Engineer: How does a small helical binder grip a patch of short aliphatic side chains with charged residues around its edge? The target is bacterial 2-amino-4-hydroxy-6-hydroxymethyldihydropteridine pyrophosphokinase.

Target: MTESPDPAGRRPGEETVTLGLGSNLGDRLASLRRGWAAVGALDGVRPLDCSGIWETAYVGPGGAQPPYLNACARIATVLAPRALLTALQRIERDCGRPPATHLRPRILDLDILLFGDRLVREPDLVIPHPRLRERAFVLEPLAELDPGLILPDSGLTVGAVRAIIRAAGGPPVRPLPGGTLAWDGNDG

Starting binder, our initial reference: MSELAKFVIFFIKLLKDTGISFKKINPEYRSEIISFLKKQIKTKKFDEVKKKLTPEELELLLKILEKQ

The two are predicted to dock like this:
Amino acid sequence: MTESPDPAGRRPGEETVTLGLGSNLGDRLASLRRGWAAVGALDGVRPLDCSGIWETAYVGPGGAQPPYLNACARIATVLAPRALLTALQRIERDCGRPPATHLRPRILDLDILLFGDRLVREPDLVIPHPRLRERAFVLEPLAELDPGLILPDSGLTVGAVRAIIRAAGGPPVRPLPGGTLAWDGNDG
Amino acid sequence: MSELAKFVIFFIKLLKDTGISFKKINPEYRSEIISFLKKQIKTKKFDEVKKKLTPEELELLLKILEKQ
């Protein structure tokens, strides 16, 4: 049973934000861990909880794509959605860039999945994330955190949406044994 | 097209393409999903959904709504 964020722990002006984290190139676990650490270090952000890490058991639909590692996490933040997006994009560039950045693909994805109960539709910023409901690799870790979480646009719980995706029998998504976003810096 | 209409279309096409019965969905969530679908068919956006579904897919949607 995953723990929900404790509403009593919120501070004035904070909203709970649900993030998706993903990596499919390079040292995927290290990238996720660095990314999560960088998110937690942002001014105006307070880490709340995170799921375990999940791996696609299978190269994605349509062929031989590298497998992803994925997790979901929650933060409390006083940042507005656009300000948070900008900060996350900077982390993606800093953590996922090789020395010759224009020649290498990004190896860290940070997505805003949910931002409190907000419905946001702006250029390059849509909340709830538009493909959240279709992605087992988001829904499995998200349901691990809180299967009762209500998606504010549909009124469906995360559990209901995961049930739909599981019934479809898409590519399996499995927990990574021993995989956690929290690490003690031993790789460092 | 609204994201909810897209999701209804996605869901019905997914069931049709895979051949999986709605009864295979975890029974804990079936009533919730049916309630959601019923709400969507009552909106003006249902015309968008109907345009994107084949007759077979629309029949599948209506059968799901009748089984409860």

Analyst: It has to bury greasy surface while accommodating those charges. All structures and binding effects here are computed, not measured. Residues we discuss numbered above 100 are the target's; the rest are the binder's.

Engineer: Phe10, in the binder's first helix, rests against target Glu134 and Ile165. What does Phe10→His do to affinity?

Analyst: It reduces predicted affinity, leaving no reliable pose. The smaller, more polar ring probably covers Ile165 less well.

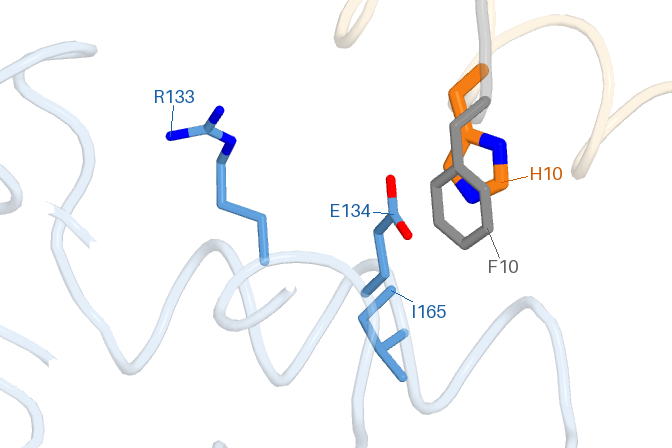
Phe10→His beside Arg133, Glu134 and Ile165, with the old side chain gray, the new orange and target residues blue. Here and below, any dashes link polar atoms that lie close in one sampled model; the description keeps to bonds found in a majority of the models.

Engineer: Loop residue Ile25 touches Ala163, Ile164 and Ala167. Glu32, in the second helix, touches Leu156 and Ala160 and hydrogen-bonds to Thr157. How would you classify binding with Ile25→Leu plus Glu32→Tyr?

Analyst: Greatly decreased in the prediction, with the placement uncertain. Tyrosine may not reproduce the carboxylate's hydrogen bonds, but either substitution could be responsible.

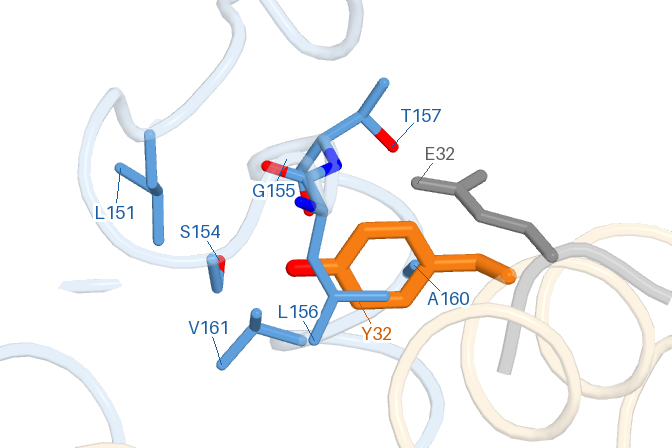
Glu32→Tyr near Leu156, Thr157 and Ala160, overlaid on the reference pose.

Engineer: Phe7, in the first helix, lies against Arg133 and Ile164. Rate Phe7→Met.

Analyst: Harmful, most likely: no dependable complex is predicted. A flexible chain may be a poor replacement for a flat, rigid ring.

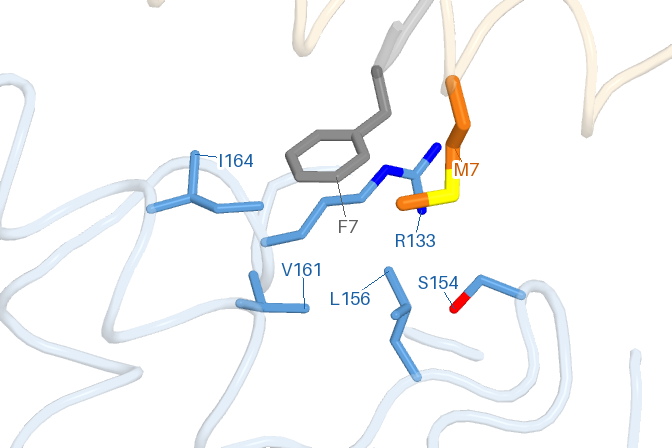
Phe7→Met among Arg133, Ser154, Leu156, Val161 and Ile164.

Engineer: Tyr29, in the second helix, covers Gly159, Ala160 and Ala163. Does Tyr29→Leu make the binder stick better?

Analyst: No, predicted binding is much worse, and the pose is unresolved. Glycine and alanine leave a shallow surface that presumably suits a broad ring.

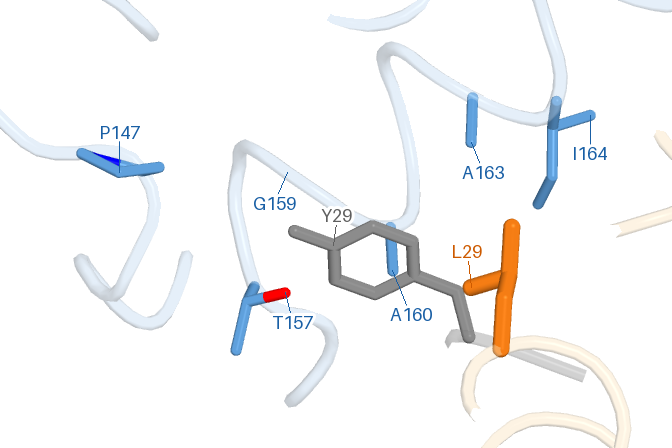
Tyr29→Leu by Gly159, Ala160 and Ala163.

Engineer: Glu3, in the first helix, forms a salt bridge with Arg121, while Glu32 bonds to Thr157. Is a design with Glu3→Val and Glu32→Asp weaker?

Analyst: Yes, far weaker as modelled, with no trustworthy pose. Valine cannot form the bridge and aspartate may fall short of Thr157; their effects are not separated.

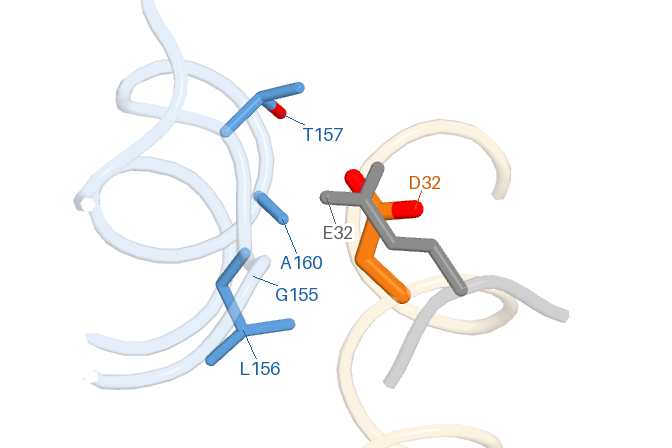
Glu32→Asp near Leu156 and Thr157, overlaid on the reference pose.

Engineer: Ile33, in the second helix, meets Ile164. What does Ile33→Asn do?

Analyst: It sharply reduces predicted affinity, and the docking becomes doubtful. Burying an amide against hydrocarbon probably sacrifices hydration without supplying a hydrogen-bond partner.

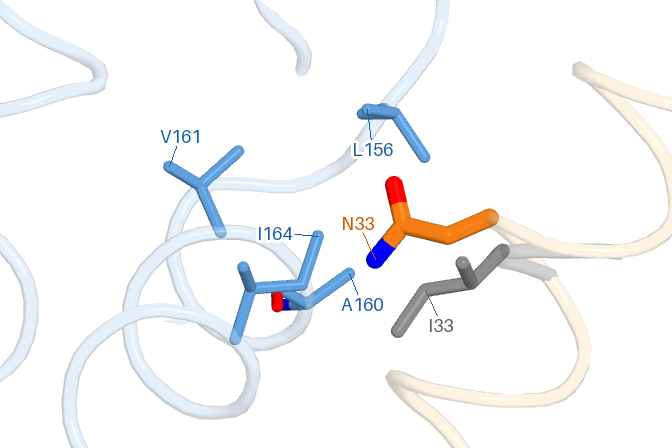
Ile33→Asn near Leu156, Val161 and Ile164, overlaid on the reference pose.

Engineer: Leu4, in the first helix, touches Asp153 and Ser154; Phe10 touches Glu134 and Ile165. Classify Leu4→Phe with Phe10→Ile.

Analyst: Computed binding is greatly decreased, without a settled pose. Isoleucine may lack the ring's reach, though this pair alone cannot assign blame.

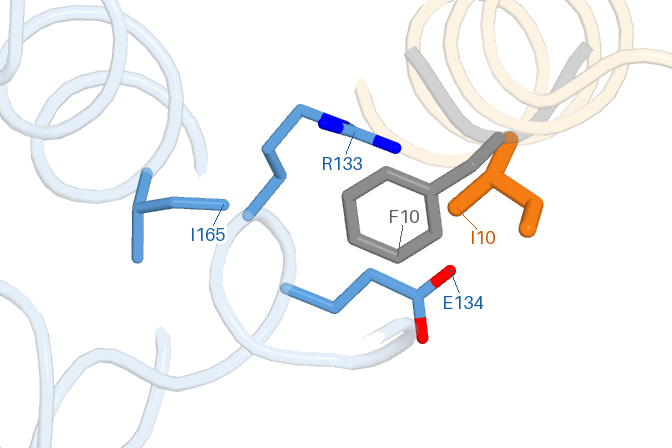
Phe10→Ile near Arg133, Glu134 and Ile165, overlaid on the reference pose.

Engineer: Glu3 pairs with Arg121, and Phe36, in the second helix, leans on Ser154 and Leu156. Rate Glu3→Pro with Phe36→Met.

Analyst: Very harmful, the prediction suggests, and no clear arrangement emerges. Proline removes a charge and constrains the backbone, while methionine gives up a ring. Either could matter.

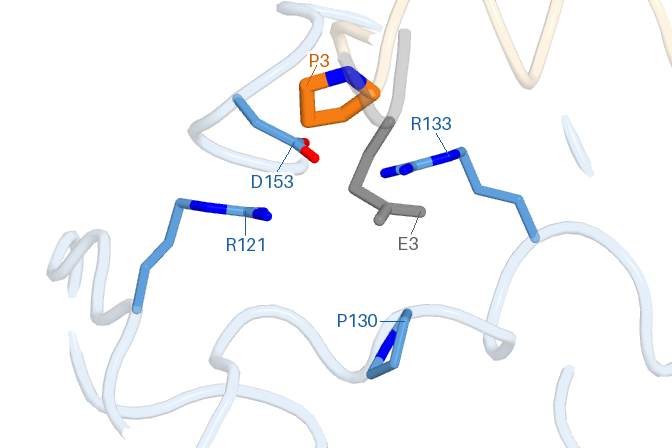
Glu3→Pro near Arg121 and Asp153, overlaid on the reference pose.

Engineer: Does Leu4→Phe alone, at that contact with Asp153 and Ser154, improve binding?

Analyst: No, predicted binding worsens and the pose stays uncertain. A bulky hydrophobic ring seems ill suited to this polar edge. The loss is smaller than with Phe10→Ile included, suggesting that isoleucine adds harm.

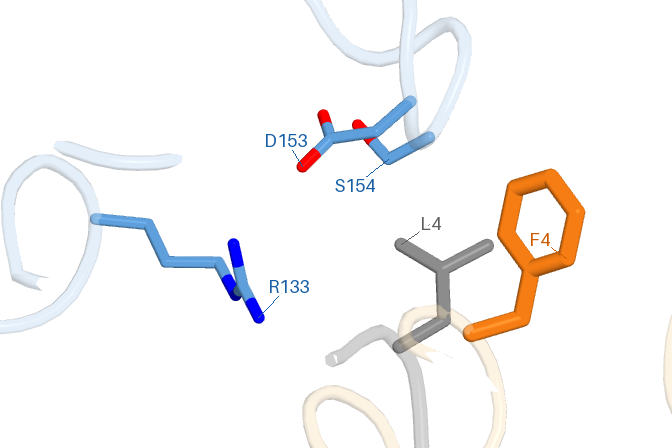
Leu4→Phe beside Arg133, Asp153 and Ser154.

Engineer: Lys6, in the first helix, has no lasting target contact, and Phe10 sits on Glu134 and Ile165. Do Lys6→Glu and Phe10→Trp weaken binding?

Analyst: Not weaker; predicted to be much stronger, and this becomes the reference. Trp10 keeps both contacts and adds Arg133 and Ile164, while Glu6 just grazes Arg133. Phe7 gains Ser154 and Val161, and Glu32 loses Ala160. The larger ring plausibly buries more surface, and the acid may suit the nearby arginines, but neither substitution is isolated.

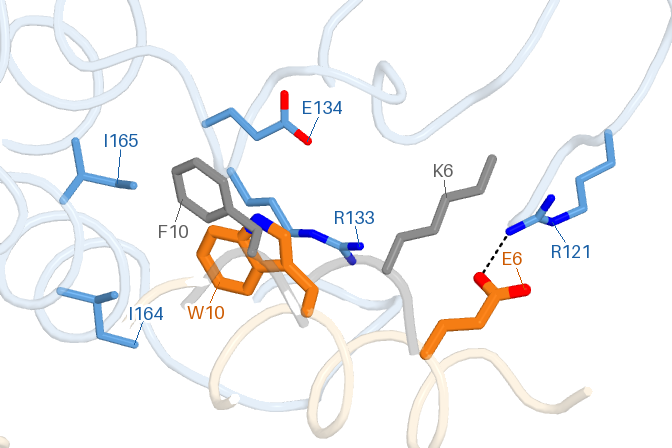
Phe10→Trp and Lys6→Glu with Arg121, Arg133, Glu134, Ile164 and Ile165.

Engineer: In this reference, Leu4 contacts only Ser154. What does Leu4→Lys do to affinity?

Analyst: It raises predicted affinity, so Lys4 joins the new reference. It still touches Ser154, although Phe36 no longer does. The contacts do not explain the gain. A flexible, positive side chain may suit the polar edge near Asp153, but no salt bridge appears.

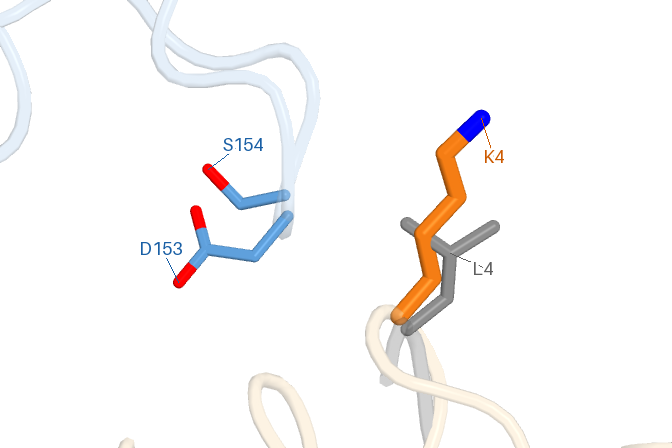
Leu4→Lys beside Asp153 and Ser154.

Engineer: Leu14, in the first helix, touches Ala168; Glu32 touches Leu156 and bonds to Thr157. Classify Leu14→Ala with Glu32→Ala.

Analyst: Greatly decreased, by prediction, with no convincing pose. Trimming both probably removes hydrophobic contact and hydrogen bonds, in unknown proportions.

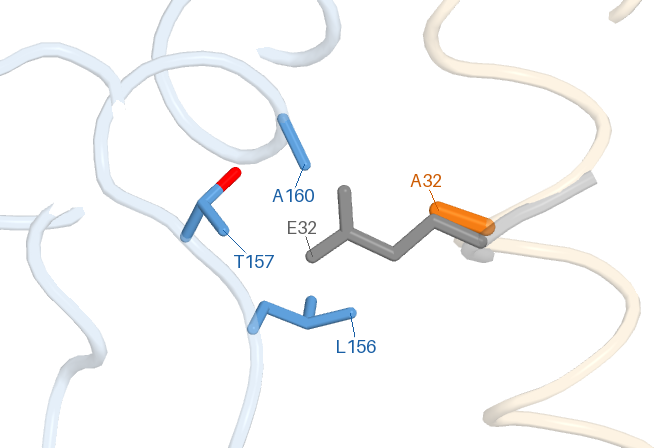
Glu32→Ala near Leu156, Thr157 and Ala160.

Engineer: Glu3 now bridges to Arg121 but also presses against the like-charged Asp153. Rate Glu3→Tyr.

Analyst: Neutral, most likely, in the model, so the reference stands. Tyr3 contacts Leu119, Arg121 and Asp153 and hydrogen-bonds to Arg121. Added packing and relief from repulsion may offset the lost bridge.

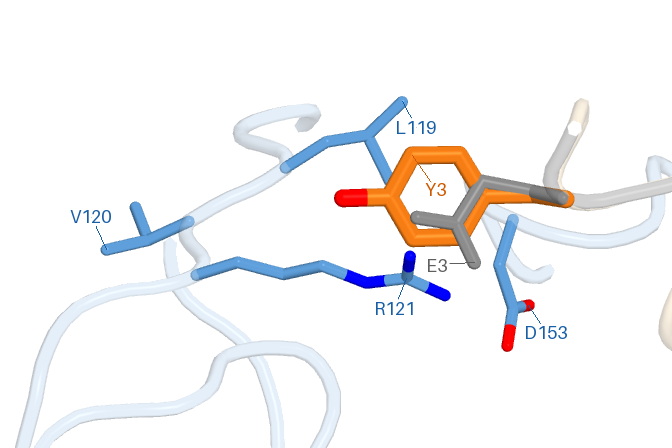
Glu3→Tyr among Leu119, Arg121 and Asp153.

Engineer: Glu6 also forms a salt bridge with Arg121 in the current reference. Does Glu6→Leu make it stick better?

Analyst: No, predicted binding stays roughly where it was, and Glu6 remains. Leu6 only brushes Arg133. The bridge seems dispensable, which hints that Trp10 supplies most of the earlier paired gain.

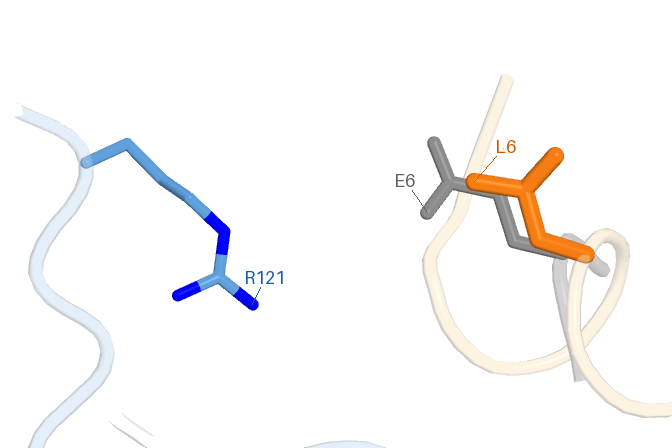
Glu6→Leu near Arg121.

Engineer: Loop residue Asn26 makes only glancing contact with Ala163. Does Asn26→Phe weaken binding?

Analyst: Yes, it is expected to be weaker. Phe26 merely skims Arg166, so the ring may be left exposed, though such faint contacts explain little.

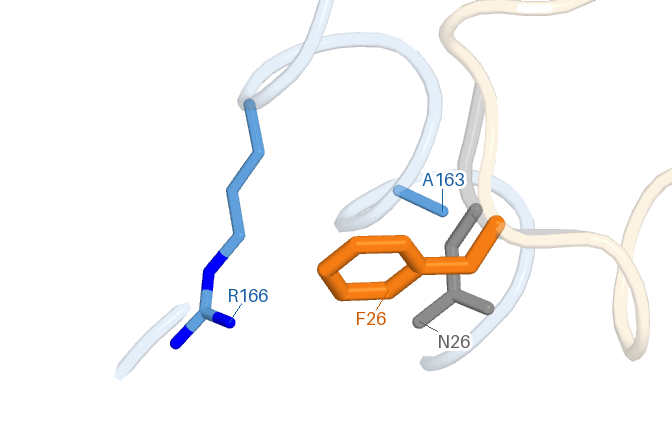
Asn26→Phe near Ala163 and Arg166.

Engineer: Glu3 meets Arg121 and Asp153, and Phe7 now spans Arg133, Ser154, Leu156, Val161 and Ile164. What do Glu3→Val and Phe7→Ile do?

Analyst: They reduce predicted affinity. Val3 retains only Asp153, and Ile7 only Arg133 and Ser154. Ile20 loses Ala168, while Glu32 regains Ala160. Pulling away from the hydrophobic patch fits the methionine result at position 7, but Val3 may contribute.

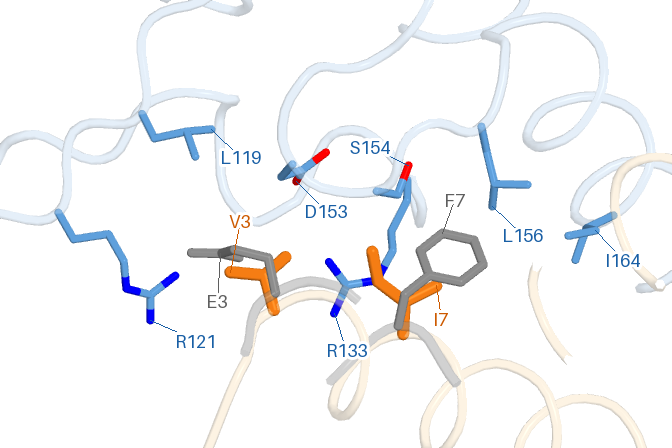
Phe7→Ile and Glu3→Val with Arg121, Arg133, Asp153, Ser154, Leu156 and Ile164.

Engineer: Which design is best overall?

Analyst: The one carrying Leu4→Lys, Lys6→Glu and Phe10→Trp. Its interface is confidently modelled, and its predicted binding is far better than the starting design's.

Its sequence: MSEKAEFVIWFIKLLKDTGISFKKINPEYRSEIISFLKKQIKTKKFDEVKKKLTPEELELLLKILEKQ

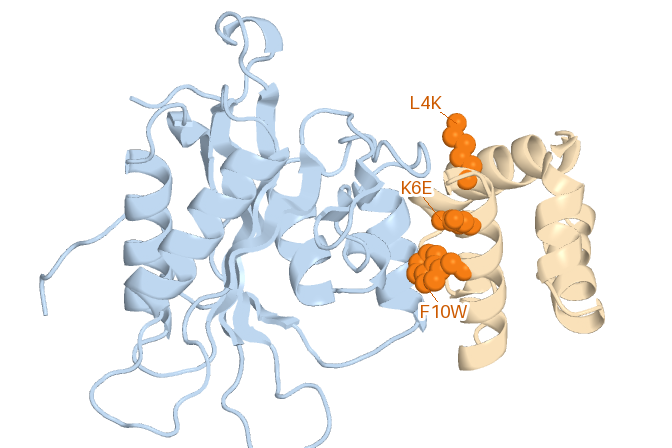
The final complex, target pale blue and binder pale orange, with side chains that differ from the start as orange spheres.

Engineer: So what does this target want from a binder?

Analyst: The predictions favor hydrophobic cover around target Ile164, supplied by binder Phe7, Trp10, Phe11, Ile25 and Ile33. They favor aromatic rings at 7 and 10, another at 29 over the glycine and alanines, and a nonpolar side chain at 33. Leu14 and Ile20 on Ala168, Phe36 on Leu156, and Glu32 bonding to Thr157 look worth keeping, though none is tested alone.

At the edge, they prefer lysine at 4 and tolerate glutamate or tyrosine at 3 and glutamate or leucine at 6. They argue against shrinking the central rings, putting an amide at 33, or placing phenylalanine at the peripheral positions 4 and 26.